Editing a nanobody against an SCP2 domain-containing protein

A phenylalanine on one of the target's helices stands out in this site, its ring lying near methionine side chains and a strand that carries lysines. The target is an SCP2 domain-containing protein, possibly just one domain of it, and the binder is a nanobody. Every structure here, and every gain, loss or tie in binding, is a computed estimate rather than a measurement.

Target sequence: MAVSSPKEFMETVLPGKLLPEKLAGLDLTLQFSITGEKGGEWVLIIKDNKAEIKAGTVENPKITLKMKDEDYLKLVNGELSGQKAFMSGKLKFKGDMNTGIKLQKLGII

Starting nanobody: EVQLVESGGGTVQPGGSLRLSCEVSGTGIRILVMGWDRQAPGKQRELVATISSDGITKYADSVKGRFAISRDKDKNTVYLEMNNLKPEDTAVYYCDVNILYILRGEFDSSWGQGTQVTVSS

Here is the predicted structure of the unmutated complex.
Amino acid sequence: MAVSSPKEFMETVLPGKLLPEKLAGLDLTLQFSITGEKGGEWVLIIKDNKAEIKAGTVENPKITLKMKDEDYLKLVNGELSGQKAFMSGKLKFKGDMNTGIKLQKLGII
Amino acid sequence: EVQLVESGGGTVQPGGSLRLSCEVSGTGIRILVMGWDRQAPGKQRELVATISSDGITKYADSVKGRFAISRDKDKNTVYLEMNNLKPEDTAVYYCDVNILYILRGEFDSSWGQGTQVTVSS
């Protein structure tokens, strides 16, 4: 089902994708910075097989993701791959490759 | 760590031209894409132009036909030729890159400190 805004994805869709069995081995804090009229700031915290998504910012996140709202919607709706987005400059990302792969498998990027 | 140094900004009248330059350096990096963003006062940073490692260029609609991005692979330098400048183009222009640090397997998006472009009559 296609989402119509980053807020809808972060707050209503993404929590249903982060089932405890899929979080094993993940320990991270990810800052989302989505620009544009439908953008915003969200923090995803995964620890102890639990996930929490909050609006806001955190100091010194180890993993950051920045995209324009329109591009982020294409990414989460499956119309743009994370790899293509990064290679074209539409996705700004700081993080190790293994974490990037895990986030992609979770449908976050 | 990657270093980016922008230059070439300044003040011009509407219809004028400027050429921005950015030198990118770093040990053990693979540059995947280079580009320019800009941020006008009170506005969010926006993507202006990109050039891939294969030479494919892309532009924001607001600058198509007026701006041209190019690169010199020998020096890891990216340029932005800005022609027919308008007051709306006034902003701080940032050179940015998406890279891979090869040995540590880490992706990074970095940008410079920016160079001011002012278009006023």

Residues are numbered sequentially along each chain, not by an antibody scheme. In the starting model, the binder's CDR3 pairs backbone to backbone with the target's strand from Lys92 to Asp96, while CDR1 rests against the helical Phe86, Met87 and Ser88. Each round edits the binder and compares the variant with the incumbent, the best design so far, which at first is the starting nanobody.

The first round combines p.Asn98Arg and p.Phe107Met, and the variant looks like a far worse binder than the incumbent in the prediction. In CDR3, the binder's Asn98 hydrogen-bonds to the backbone of target Phe86 and Leu91, and its Phe107 nestles against target Phe86, Phe93 and Met97. The variant cannot be placed reliably on the target. Two well-connected residues change together, so neither can be singled out, and both edits are dropped.

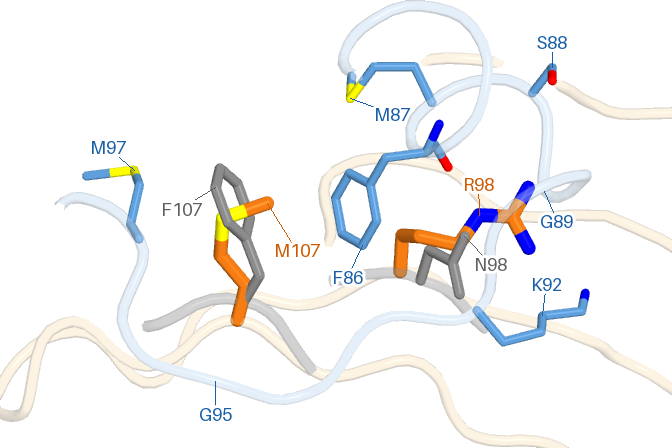
Edits p.Asn98Arg and p.Phe107Met near target Phe86, Met87, Lys92 and Met97, with old side chains gray, new ones orange and target residues blue. Throughout, dashed lines are the polar contacts of just the one model drawn; some don't hold up in repeat predictions, and the text doesn't count them.

For the p.Glu106Gly variant, we'd expect binding to be far weaker than the incumbent's. This CDR3 glutamate lies against target Asp96, whereas glycine only grazes target Met97. The binder's Trp111 gains contact with target Lys66 and Lys94, but binder residues 105 and 107 lose their backbone hydrogen bonds, and Phe107 leaves target Phe93. The side chain at 106 may help hold its neighbours in place. Glutamate stays.

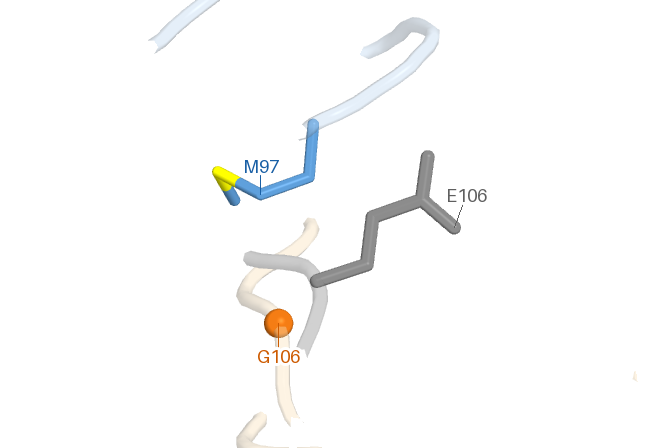
Edit p.Glu106Gly beside target Met97, with the old binder laid onto the new pose.

Once p.Asp96Tyr is introduced, the modelled interaction weakens. The binder's Asp96, in CDR3, forms a salt bridge with target Lys92. Tyrosine instead leans on that lysine and on target Gly89, hydrogen-bonding to the glycine's backbone. The binder's Thr50 takes over from Val33 at target Ser88, and Trp111 reaches Lys92. These gains apparently fail to repay a lost charge pair that nothing replaces, and the edit is set aside.

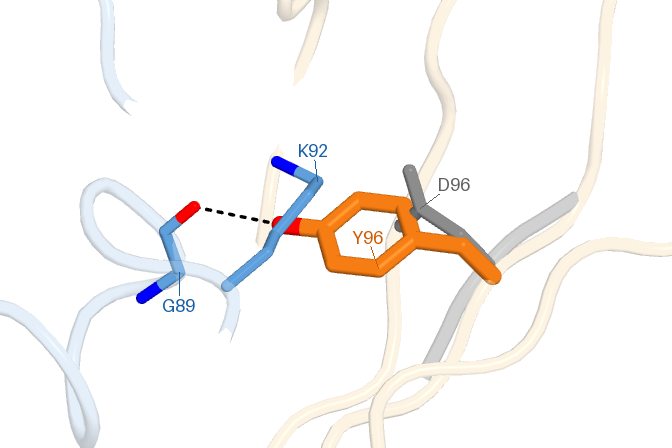
Edit p.Asp96Tyr with target Gly89 and Lys92.

Next come p.Leu32Ser and p.Thr50Ile; relative to the incumbent, predicted binding deteriorates sharply. The binder's Leu32 in CDR1 covers target Phe86 and Met87, while Thr50 in CDR2 just brushes target Ser88. No dependable arrangement of the complex emerges. A small, polar serine seems a poor cover for greasy side chains, but the isoleucine could also be responsible. Neither is kept.

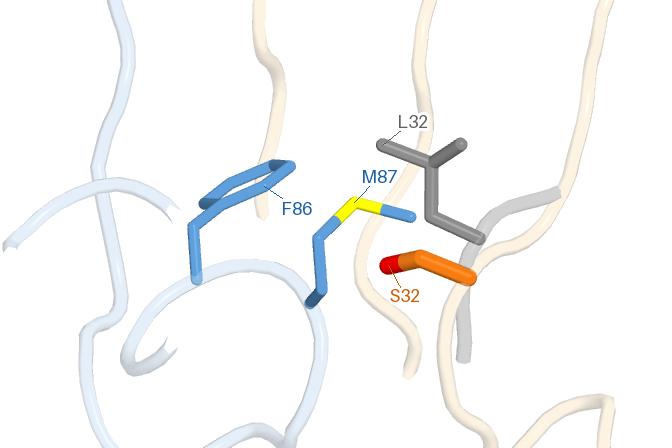
Edit p.Leu32Ser with target Phe86 and Met87.

What p.Asn98Trp does to computed binding is reduce it greatly. The asparagine's hydrogen bonds to the backbone of target Phe86 and Leu91 give way to a model too uncertain to read. This edit stands alone, so the position itself matters. A compact amide probably fits against that backbone in a way a bulky indole cannot, which could also apply to the earlier arginine. Asparagine remains.

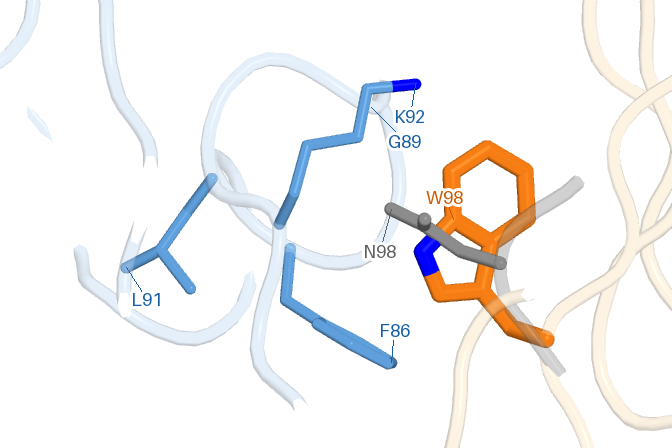
Edit p.Asn98Trp among target Phe86, Gly89, Leu91 and Lys92.

With p.Leu32Pro and p.Glu106Gln, the modelled association seems to deteriorate badly. The original residues touch target Phe86 and Met87 from CDR1 and target Asp96 from CDR3, but the variant finds no trustworthy placement. Proline restricts the backbone and glutamine removes a charge. This round cannot separate those effects, and the incumbent stands.

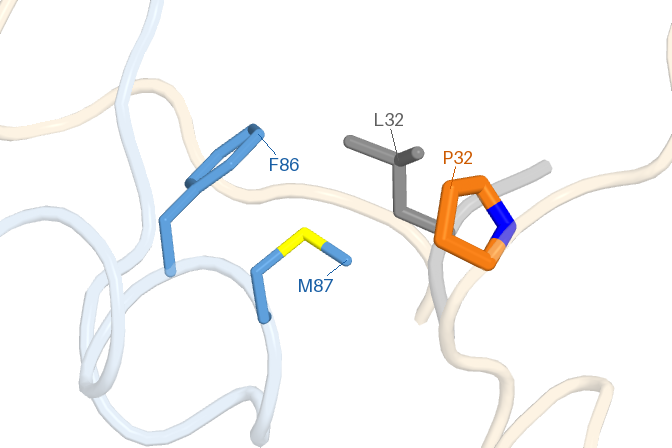
Edit p.Leu32Pro by target Phe86 and Met87, with the variant laid onto the earlier design's pose.

The variant carrying p.Leu32Ile and p.Ser109Lys looks, by computation, like a far worse binder than the incumbent. The binder's Ser109 in CDR3 sits against target Lys92 and hydrogen-bonds to the backbone of target Phe93. The new binding mode is unresolved. Lysine would bring positive charge beside the target's own lysines, while isoleucine reshapes the contact with Phe86 and Met87. Either could hurt, and both are discarded.

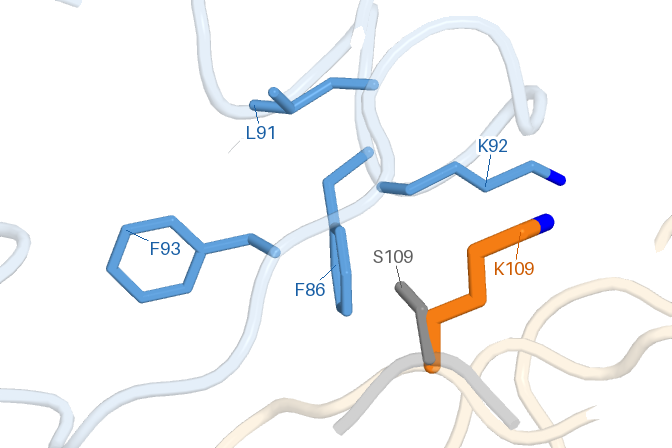
Edit p.Ser109Lys near target Phe86, Leu91, Lys92 and Phe93, with the variant laid onto the earlier design's pose.

For p.Phe107Ile, we'd expect binding to be much weaker than the incumbent's. Isoleucine keeps the contacts with target Phe86 and Phe93 and the backbone hydrogen bond to target Gly95, but no longer reaches target Met97. Being hydrophobic is evidently not enough here. A side chain that branches right next to the backbone may have the wrong shape to span this patch, so it is not adopted.

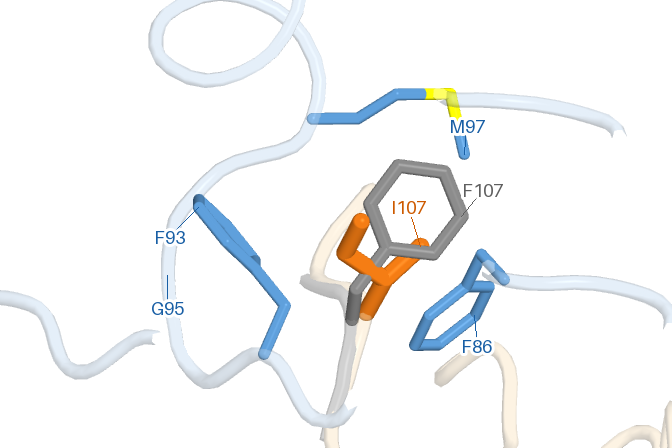
Edit p.Phe107Ile with target Phe86, Phe93, Gly95 and Met97.

Once p.Val33Tyr is introduced, the predicted interaction persists essentially unaltered. Valine in CDR1 touches target Met87 and Ser88, and tyrosine shifts that contact to Ser88 and Gly89. In the framework, the binder's Gln44 loses its hold on target Thr35 and Gly36, while Arg45 is relieved of a like-charge approach to target Lys66. The gains and losses may cancel, and the incumbent keeps its valine.

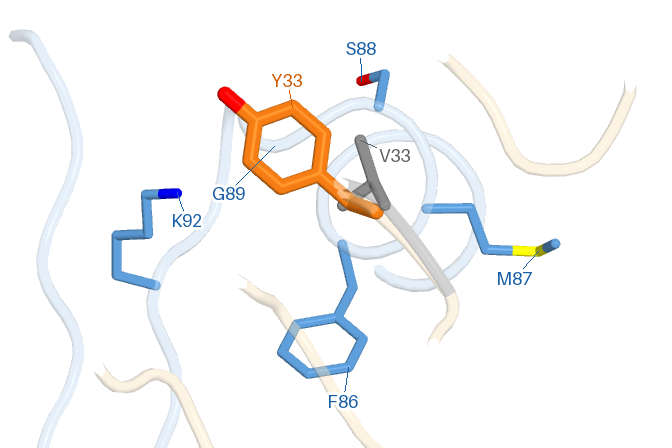
Edit p.Val33Tyr near target Met87, Ser88 and Gly89.

Now p.Glu106Gln is made alone; relative to the incumbent, computed binding deteriorates. Glutamine gives up the contact with target Asp96 and only skims target Gly95. The binder's Trp111 reaches target Lys66, but Val33 slips off target Met87 and Gln44 off target Thr35. As with glycine at 106, the backbone bond between binder Gly105 and target Met97 disappears. The contacts do not reveal why glutamate suits a spot beside an aspartate, but it is retained.

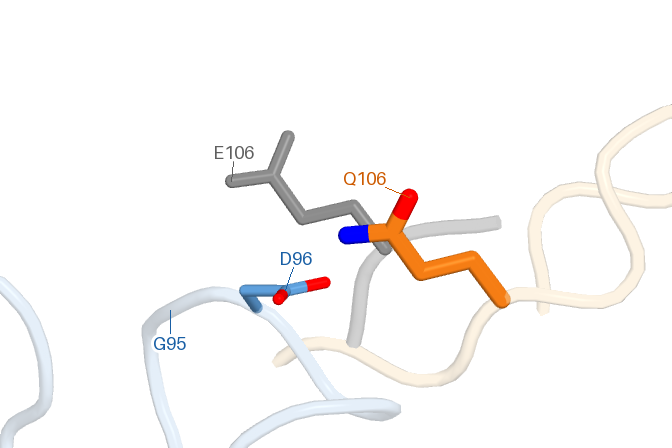
Edit p.Glu106Gln with target Gly95 and Asp96.

Together, p.Asp96Trp and p.Asn98Ile greatly reduce predicted binding. They remove the side chains that form the salt bridge to target Lys92 and the hydrogen bonds to target Phe86 and Leu91, and the resulting complex is too uncertain to interpret. Losing both polar anchors is a plausible cause, though their shares are unknown. Neither edit goes forward.

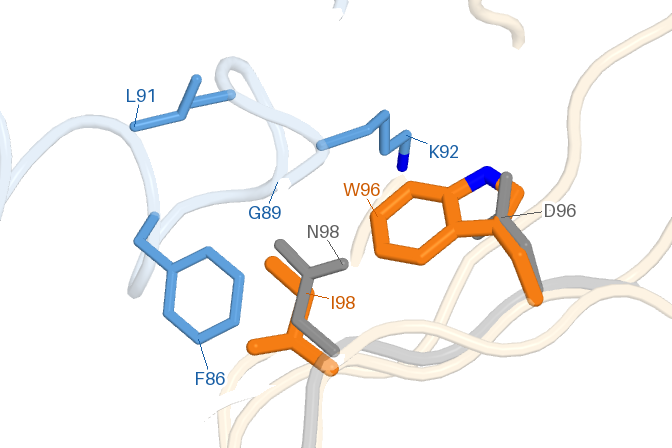
Edits p.Asp96Trp and p.Asn98Ile near target Phe86, Gly89, Leu91 and Lys92, with the variant laid onto the earlier design's pose.

With p.Leu32Phe, the modelled association seems to improve. Phenylalanine meets the same target residues as leucine, Phe86 and Met87, and the other contacts are unchanged. The benefit presumably lies in fit, since a broad aromatic ring can cover more of a neighbouring ring and sits well against methionine sulfur. This variant becomes the incumbent.

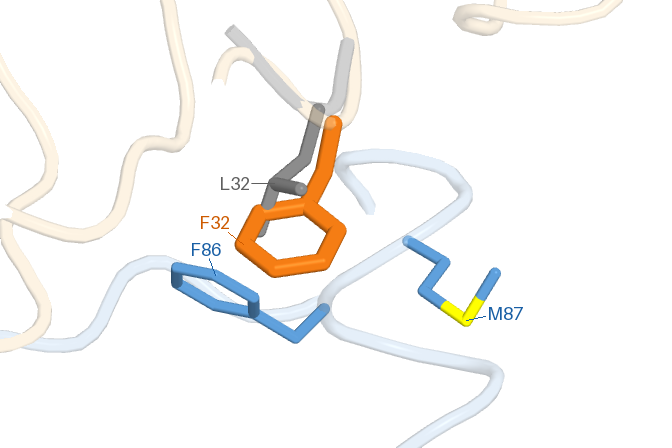
Edit p.Leu32Phe with target Phe86 and Met87.

The p.Phe107Lys variant looks like a far worse binder than the new incumbent in the prediction. Lysine still lies along target Phe86 and Met97, but loses target Phe93 and the backbone bond to Gly95. The binder's Leu100 and Gly105 also let go of Met97, although Trp111 gains target Lys66. A charged tip is probably costly in this nonpolar patch, and the edit is rejected.

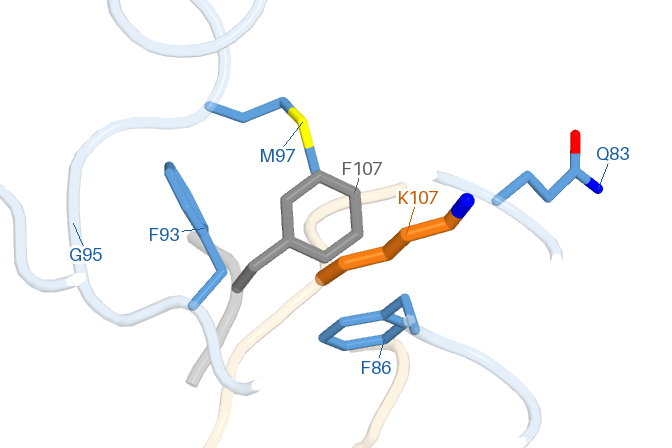
Edit p.Phe107Lys among target Phe86, Phe93, Gly95 and Met97.

For p.Phe107Glu with p.Ser109Val, we'd expect binding to be far weaker than the incumbent's. The nanobody settles into a different pose, with Glu107 forming a salt bridge to target Lys22 and Val109 making no lasting contact. Both positions lose their pairing with the target strand, so the new salt bridge belongs to another interface altogether. The pair is dropped without showing which edit drives the move.

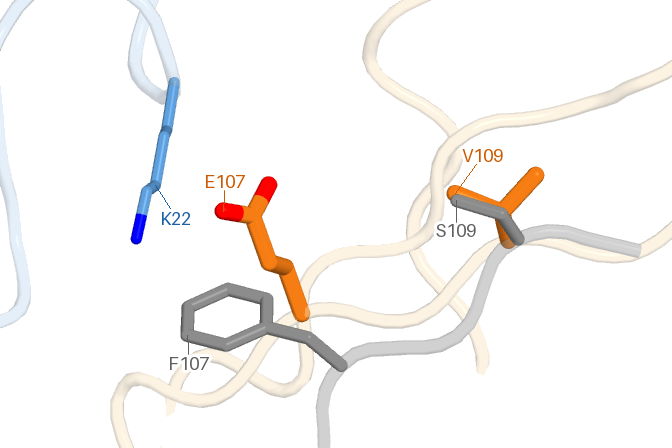
Edits p.Phe107Glu and p.Ser109Val with target Lys22, the old binder laid onto the new pose.

What p.Phe107Leu does to predicted binding is improve it. Leucine preserves the contacts with target Phe86, Phe93 and Met97 and the backbone bond to Gly95, and the binder's Arg45 no longer sits close to target Lys66. Leucine branches one carbon farther out than isoleucine, as phenylalanine does, which may let it span the patch while fitting more easily than a ring. The edit joins Phe32 in the incumbent.

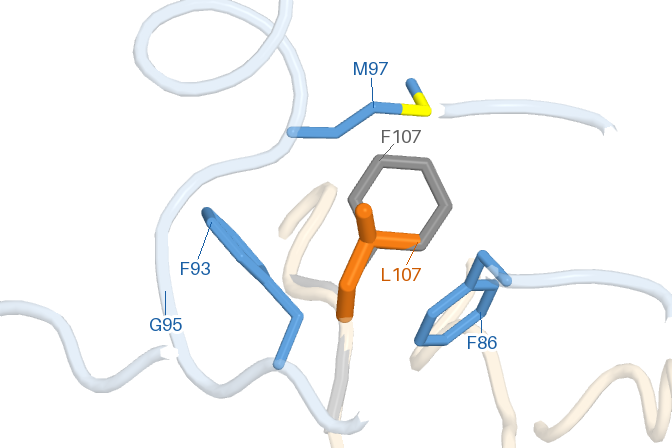
Edit p.Phe107Leu with target Phe86, Phe93, Gly95 and Met97.

The next edit is p.Ser109Pro; relative to the incumbent, computed binding deteriorates steeply. Proline touches target Lys92 and Lys94, but the hydrogen bonds to target Phe93 vanish. Elsewhere, binder Thr50 gains target Ser88 and Gln44 loses target Thr35. Proline has neither a backbone NH nor a hydroxyl to offer, which likely breaks the strand pairing here. Serine stays.

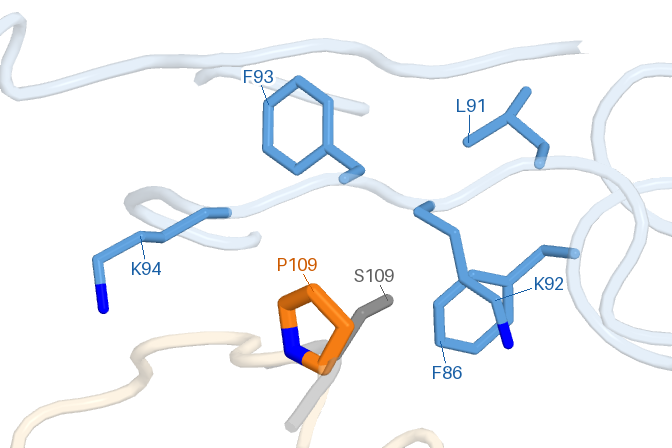
Edit p.Ser109Pro near target Lys92, Phe93 and Lys94.

The combination of p.Asp96Phe and p.Gly105Arg improves modelled binding. The binder's Phe96 rests on target Gly89 and Lys92, and framework Asp37 now supplies the salt bridge to that lysine. In CDR3, Arg105 keeps glycine's backbone bond to target Met97 and adds side-chain contact with it. The replacement salt bridge may explain the contrast with tyrosine at 96, but neither edit is tested alone and the background has changed. Both enter the incumbent.

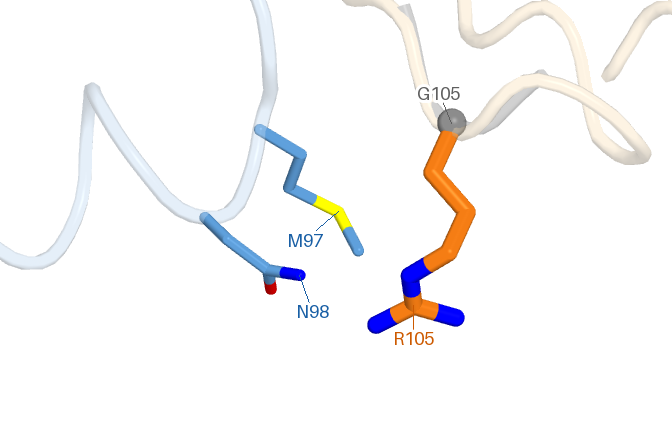
Edit p.Gly105Arg with target Met97 and Asn98.

With p.Arg105His, the predicted association seems to hold about level. Histidine makes the same backbone bond and side-chain contact with target Met97, while the binder's Glu106 loses a contact it has by now made with target Gly95. This suggests that arginine's length and full charge are not essential. With no clear gain, Arg105 is kept.

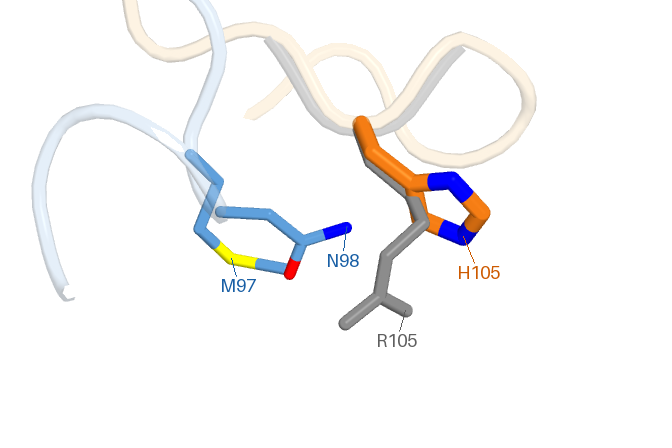
Edit p.Arg105His with target Met97 and Asn98.

The best design overall carries p.Leu32Phe, p.Asp96Phe, p.Gly105Arg and p.Phe107Leu. It is predicted to bind far better than the starting nanobody, and its interface is modelled with confidence.

Final nanobody: EVQLVESGGGTVQPGGSLRLSCEVSGTGIRIFVMGWDRQAPGKQRELVATISSDGITKYADSVKGRFAISRDKDKNTVYLEMNNLKPEDTAVYYCFVNILYILRRELDSSWGQGTQVTVSS

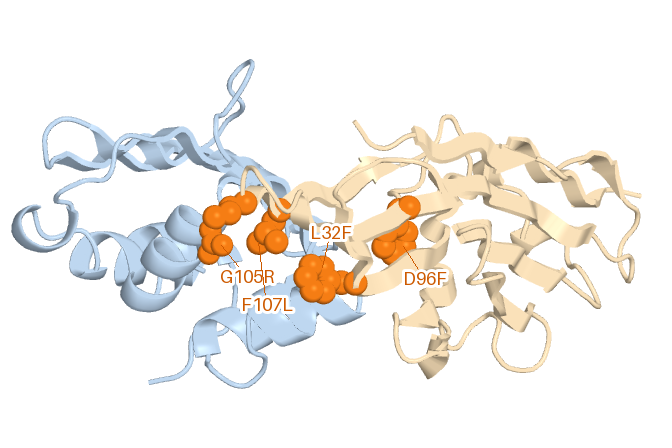
The whole final complex, with the target pale blue, the binder pale orange and side chains that differ from the start as orange spheres.

The predictions favor a binder that covers the target's nonpolar surface with well-shaped side chains. Phenylalanine at binder position 32 suits target Phe86 and Met87, and leucine at 107 suits Phe86, Phe93 and Met97, where isoleucine or a charged residue fares poorly. Position 33 tolerates valine or tyrosine, and 105 accepts arginine or histidine against Met97.

They also favor preserving the polar anchors: Asn98 against the backbone of target Phe86 and Leu91, Glu106 within the paired stretch, and Ser109 bonded to target Phe93. Each of the strand's lysines has an acidic partner in the best model, binder Asp108 for target Lys94 and binder Asp37 for target Lys92, with Phe96 alongside as part of a paired edit. The changes to avoid are bulk at 98, glycine or glutamine at 106, proline at 109, and extra contact gained at the expense of the backbone hydrogen bonds between CDR3 and the target.